Designing a nanobody against a DUF3019 domain-containing protein

This site on a DUF3019 domain-containing protein from Gammaproteobacteria mixes aromatic rings and valines with charged side chains. A binder faces the problem of covering greasy surface while accommodating the polar groups beside it.

Target sequence: MKNKYQFIFSIFLLSILQASIAAGQDHKGSITLSLKPKECVVFKEGDKCYASVKVKWSASESNAICLFRNPGGVKLECWSGVSDGRFSEDLVMEEPVDYYLANAGDSEILIKQTLTLSWVYEKSSRPEQTWRIF

Starting nanobody: QVQLVESGGGSVQAGGSLRLSCAASGYTSIILSMAWFRQAPGKGDERVAVILIAVGETNYADSVKGRFTISQDNAKNTVYLQMNSLKPEDTALYYCASITWDPNGQIEYNWGQGTQVTVSS

Here is the predicted structure of the unmutated complex.
């Protein structure tokens, strides 16, 4: 039997962004992709999660690129002649979702970010029912 | 911070109905979802029903499907649990919970104190 609970996630964007960027492996001149939010949270594993997602990218050079979403390989938006872009959508998700940029011409994947799905595992934030004892 | 207040609990005979309400107030966060949980004597908590506030999608525990309905009134920041065909095993403390985004982008979880439901044979 599981006696422990898992903590509710707290998001500190500044430190996580710095740790997760593989800047030394930027083979495409410096390209970034960011998601807001980075995590969608539900009460119970298996529940659907609603997210209003904002996606931003920037690059050191202008490119012909498209934004996609997995699962499904869904093409969301393409840009050419620019070095940054934004996209927004509302999403109901049942599993983690990947957003990725790919070259418009050959579909080479340049960078990926995952919108994770997490759930509340613990009941510790609800007041314990100790008042019932008396 | 979000504050949740339940009402509508009470005693009813098996086969009866009750409607619970959960009013949310006092927040600067966006409410993403709300749920009803129950805790029966000697048992752990069970997530009974959930609603995604922005889109109205719902899900239910198997034990209550077809008998309970969660709904919302966006104008009142209130969710309801309509409980029909009640059984003695539905006896529990029912409480609502919320998942919200605060203005700093952090996830918050809030729980109400609960309202007692007692179903007699």
């Amino acid at each position: 039997m599981k006696n422990k609970y898992q903590f509710i996630f707290s998001i500190f964007l500044l430190s996580i962004l710095q740790a997760s960027i593989a800047a030394g492996q930027d083979h495409k001149g410096s390209i970034t992709l960011s998601l807001k939010p980075k995590e969608c949270v539900v009460f119970k594993e298996g529940d659907k999660c609603y997210a209003s997602v904002k996606v931003k990218w920037s690059a050191s050079e202008s490119n012909a690129i498209c934004l996609f979403r997995n699962p499904g390989g869904v093409k969301l938006e393409c840009w050419s002649g620019v070095s940054d872009g934004r996209f927004s959508e509302d999403l109901v998700m049942e599993e983690p979702v990947d957003y990725y940029l790919a070259n418009a011409g050959d579909s080479e994947i340049l960078i990926k970010q995952t919108l994770t799905l997490s759930w509340v595992y613990e009941k510790s934030s609800r007041p314990e029912q100790t008042w019932r004892i008396f | 911070q979000v504050q949740l207040v339940e009402s509508g609990g009470g005693s009813v005979q098996a086969g009866g109905s009750l409607r619970l309400s959960c009013a949310a107030s006092g927040y600067t966060s966006i409410i993403l979802s709300m749920a009803w949980f129950r805790q029966a004597p000697g048992k752990g908590d069970e997530r009974v029903a959930v609603i995604l506030i922005a889109v109205g999608e719902t899900n239910y525990a198997d034990s209550v499907k077809g008998r309970f309905t969660i709904s919302q009134d966006n104008a009142k920041n209130t969710v309801y649990l309509q409980m029909n065909s009640l059984k003695p095993e539905d006896t529990a403390l029912y409480y609502c919970a919320s998942i919200t985004w605060d203005p700093n982008g952090q996830i918050e979880y809030n729980w109400g104190q609960g309202t007692q439901v007692t179903v007699s044979s």

Residues are numbered sequentially along each chain, not by an antibody scheme, and belong to the binder unless marked as the target's. The CDRs are the nanobody's variable loops. All structures and changes in binding described here are computed, with nothing measured at the bench. Each variant is made from, and compared with, the incumbent, the best design so far.

1. Problem: How does A97V+I99E, in CDR3, compare with the starting design? Solution: It comes out far behind in the prediction and is dropped. Originally A97 rests against target F43, and I99 against target V41, V42 and F43. The variant cannot be placed reliably, so its contacts are unknown. Burying a charge on nonpolar surface is a plausible cost, as is crowding at position 97.

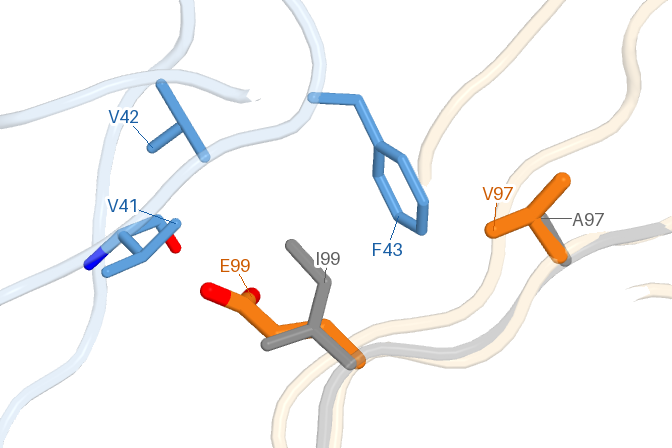
A97V+I99E laid onto the earlier pose beside target V41, V42 and F43, with old side chains gray, new ones orange and target residues blue. Each close-up shows one of several predicted models, with close polar atoms joined by dashes; the text goes by what most predictions agree on, which may be fewer bonds.

2. Problem: What follows from V55M+I99L, in CDR2 and CDR3? Solution: The variant falls behind in the prediction, so the incumbent stays. Position 55 still meets target Y50 and V92, and position 99 still meets target V41, V42 and F43. The binder shifts, but these unchanged partners do not explain the setback.

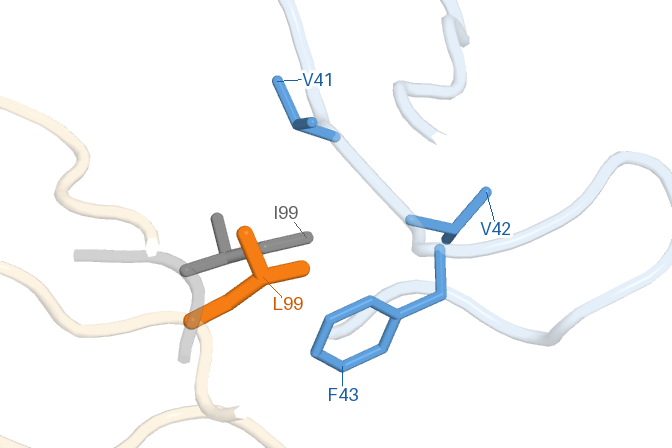
I99L with target V41, V42 and F43.

3. Problem: How does the CDR1 mutation S33Y fare? Solution: The prediction puts it far behind, and it is discarded. S33 only grazes target F43, and with tyrosine no dependable binding arrangement emerges. This mutation alone is responsible, which suggests that there is too little room here for a ring.

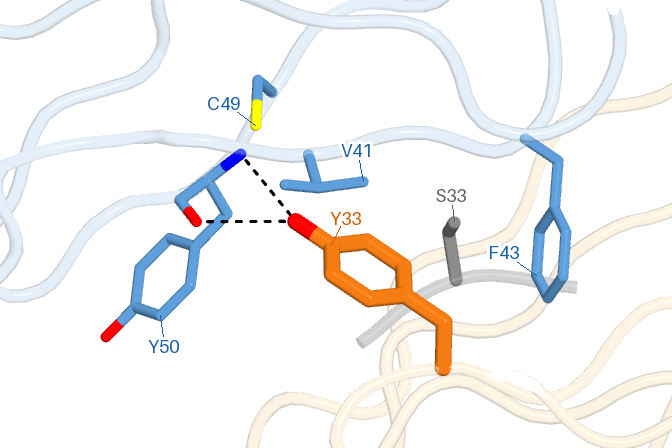
S33Y with target V41, F43, C49 and Y50.

4. Problem: Where does L52I+V55I, in CDR2, leave the design? Solution: It is about level in the prediction and is not adopted. I52 keeps leucine's contacts with target K48 and Y50, while I55 keeps target Y50 but loses target V92. The binder moves, bringing framework D45 against target R126, and the gain may offset the loss.

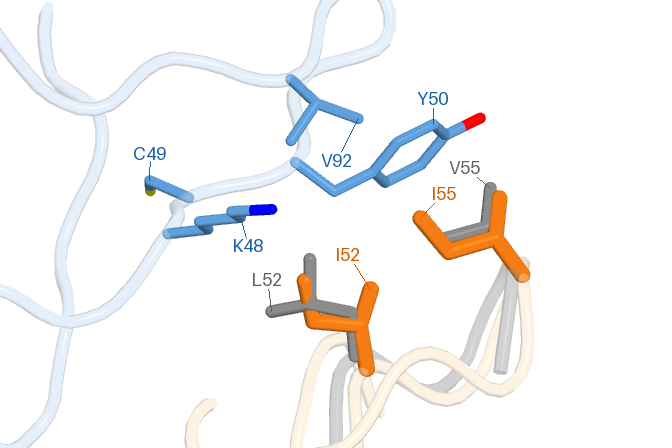
L52I+V55I with target K48, C49, Y50 and V92.

5. Problem: What does W101Y do in CDR3? Solution: It comes out ahead in the prediction and becomes the incumbent. Like tryptophan, tyrosine lies against target P37, but it also hydrogen-bonds to the backbone of target E39. Nearby, I107 gains contact with target E39 and Y109 loses target V41. A ring tipped with a hydroxyl probably suits this spot by combining packing with a bond to exposed backbone.

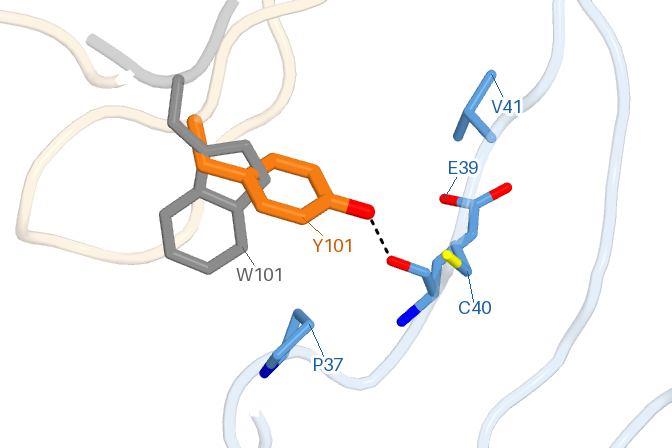
W101Y with target P37, E39, C40 and V41.

6. Problem: How does L32T+Y109I, in CDR1 and CDR3, compare? Solution: This variant moves ahead in the prediction, and both mutations are kept. L32 hardly reaches target Y50, whereas T32 settles against it. I109 preserves the tyrosine's contact with target V120, and Y101 gains a hydrogen bond to the backbone of target V41. The smaller side chains may let the loops seat more closely, though neither can be credited alone.

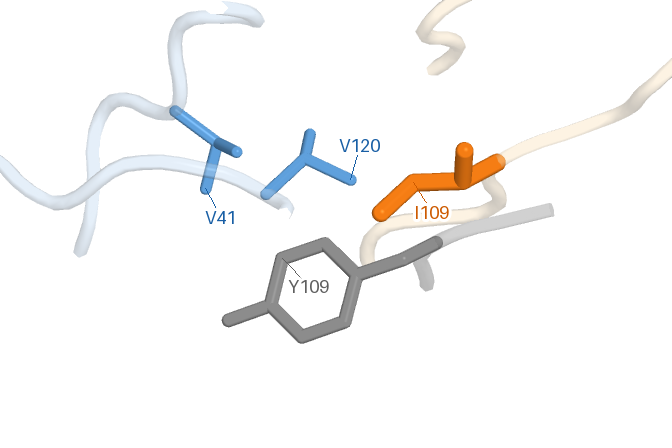
Y109I with target V41 and V120.

7. Problem: What is the effect of S33E+A97H, in CDR1 and CDR3? Solution: It lands far behind in the prediction and is dropped. E33 only brushes target V42 and F43, much as serine brushes the latter, and H97 loses alanine's steady contact with target F43. As the binder shifts, A35 and V50 also leave that ring, and R47 no longer packs against target K44. The larger polar side chains seem to disrupt the pocket around target F43.

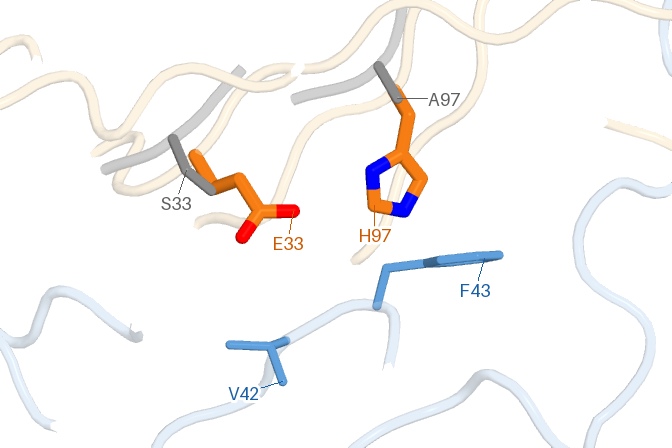
S33E+A97H with target V42 and F43.

8. Problem: How does L52T+A97F, in CDR2 and CDR3, perform? Solution: The prediction places it far behind the incumbent, which stays. Position 52 trades target K48 for target Y50, V55 loses target V92, and N59 loses its hydrogen bond to target D47. F97 still touches target F43. Its bulk, the shorter side chain at 52, or both may unsettle CDR2.

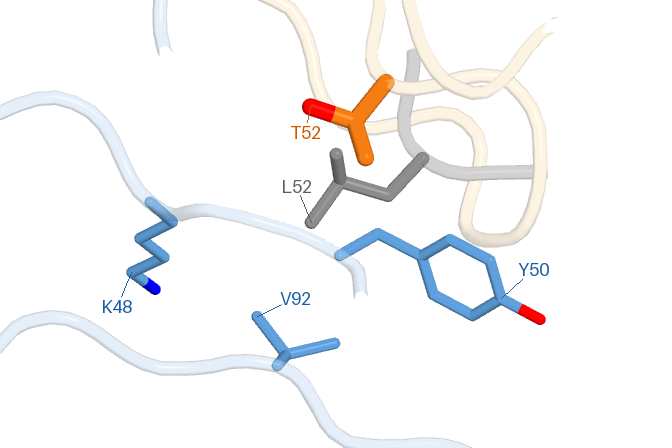
L52T with target K48, Y50 and V92.

9. Problem: What happens with L52G+I109V, in CDR2 and CDR3? Solution: It comes out behind in the prediction and is set aside. Glycine gives up leucine's contact with target K48 and only skims target Y50, while V109 keeps target V120 and adds target S124. In the shifted complex, T32 hydrogen-bonds to the backbone of target Y50, E57 leans on that residue, and A54 leaves it for target D90. N59 loses its bond to target D47. The new contacts apparently fail to make up for the lost ones, and glycine may also loosen the loop.

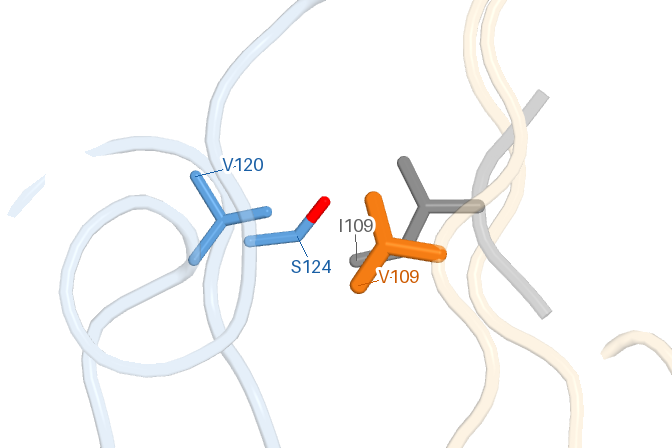
I109V with target V120 and S124.

10. Problem: Where does A54P+I107P, in CDR2 and CDR3, stand? Solution: It pulls ahead in the prediction, and both prolines carry forward. The binder repositions, with P54 retaining alanine's contact with target Y50, and P107 keeping target V41 while releasing target E39. The contacts alone do not explain the gain. Proline restricts the backbone, so one or both loops may be held nearer their bound shape.

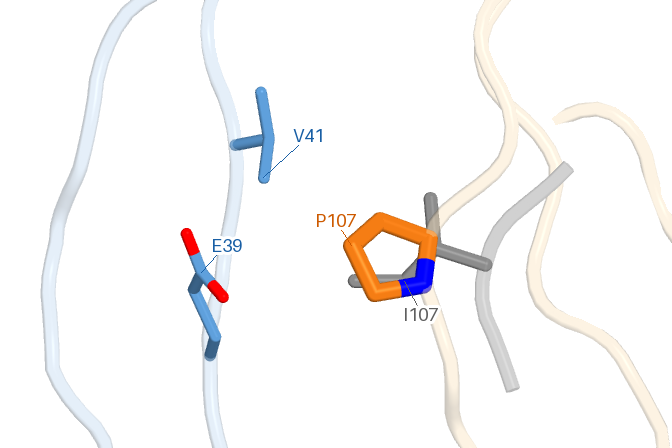
I107P with target E39 and V41.

11. Problem: What comes of V55I+N104D, in CDR2 and CDR3? Solution: The prediction is essentially unchanged, and the incumbent remains. N104 scarcely touches target K36, whereas D104 forms a salt bridge with it. I55 stays on target Y50 but again loses target V92. The effects may cancel, or each may be small, as is common for salt bridges exposed to water.

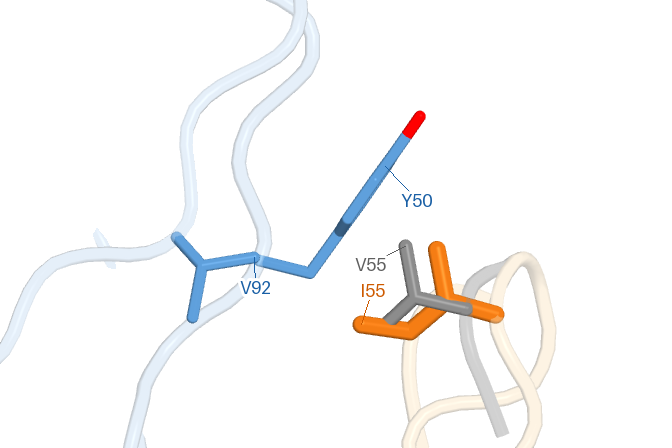
V55I with target Y50 and V92.

12. Problem: How does Q106E+E108R, in CDR3, fare? Solution: It roughly ties in the prediction and is not kept. Neither original residue has a steady contact with the target, nor does R108. E106 sits near the like charge of target E39 with no evident penalty, perhaps because water screens the repulsion.

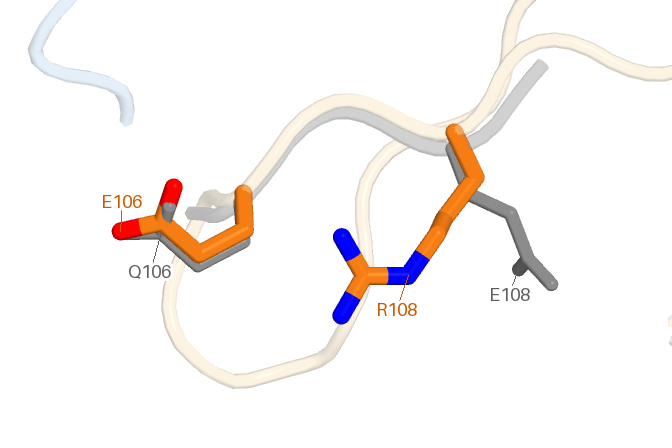
Q106E+E108R, with no target residue close enough to be drawn.

13. Problem: What does P54V+I99L do, in CDR2 and CDR3? Solution: The variant runs about even in the prediction, leaving the incumbent in place. V54 takes over proline's contact with target Y50. L99 keeps target V41 and F43 but loses target V42, the binder shifts, and V50 leaves target F43. Proline at 54 therefore looks dispensable here, and I99L, also present in variant 2, does not always bring a setback.

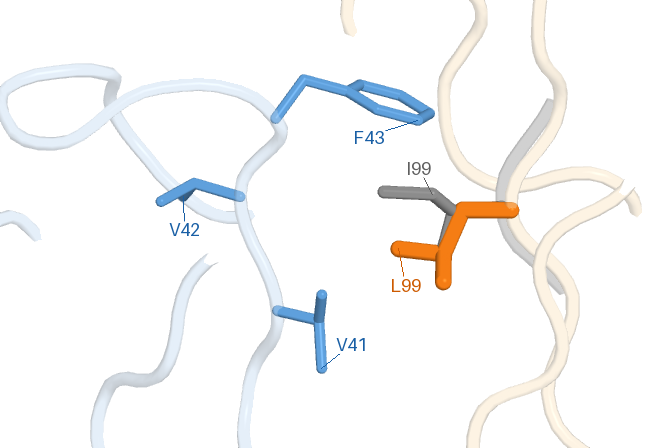
I99L with target V41, V42 and F43.

14. Problem: How does M34I, in CDR1, compare? Solution: It comes out about level in the prediction, so methionine stays. Both side chains make only glancing contact with target F43, which suggests that this position contributes little directly.

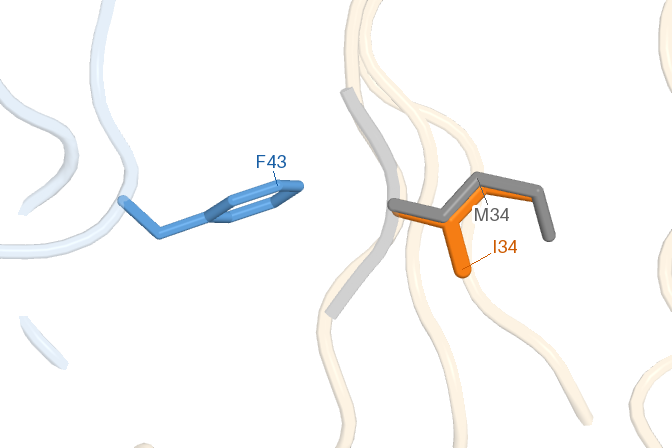
M34I with target F43.

15. Problem: What results from Y101F+N104Q, in CDR3? Solution: It falls behind in the prediction and is rejected. F101 keeps target P37 and adds target C40, but lacks tyrosine's hydrogen bond to the backbone of target V41. Q104, like asparagine, only grazes target K36, and L52 loses target Y50. The missing hydroxyl is the likeliest cause, in keeping with variant 5, although it is not tested alone.

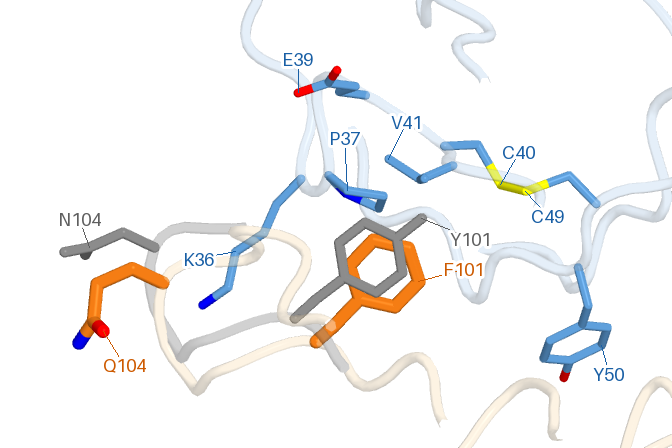
Y101F+N104Q with target K36, P37, E39, C40, V41, C49 and Y50.

The best design overall is variant 10, which carries L32T+A54P+W101Y+I107P+Y109I. It comes out far ahead of the start in the prediction, with a confidently modelled interface.

Final nanobody: QVQLVESGGGSVQAGGSLRLSCAASGYTSIITSMAWFRQAPGKGDERVAVILIPVGETNYADSVKGRFTISQDNAKNTVYLQMNSLKPEDTALYYCASITYDPNGQPEINWGQGTQVTVSS

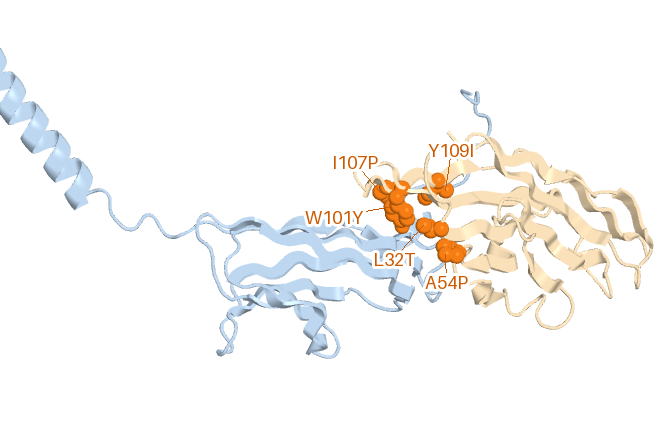
The whole final complex, with the target pale blue, the binder pale orange and side chains that differ from the start as orange spheres.

The predictions favor a nonpolar pocket around target F43, built from A35, F37, V50, A97 and I99, with I99 also covering target V41 and V42. They favor small residues at 33 and 97. Every variant that enlarges either falls far behind, although position 97 is never changed alone. At 101 they prefer tyrosine, whose ring meets target P37 while its hydroxyl can reach the target's backbone.

Around target Y50, the favored design uses T32, L52, P54 and V55, all small or medium side chains. P107 covers target V41, and both it and I109 arrive in successful pairs, so their separate contributions are unknown. E57 pairs with target K48, R47 and N59 engage target D47, and framework Y95 and W111 rest against target R126, with W111 also on target V120. No variant mutates those five binder positions.

The predictions argue against bulk or charge in the pocket for target F43, against removing the hydroxyl at 101, and tentatively against shortening L52. Variants that alter charges at 104, 106 and 108 bring no clear gain in predicted binding.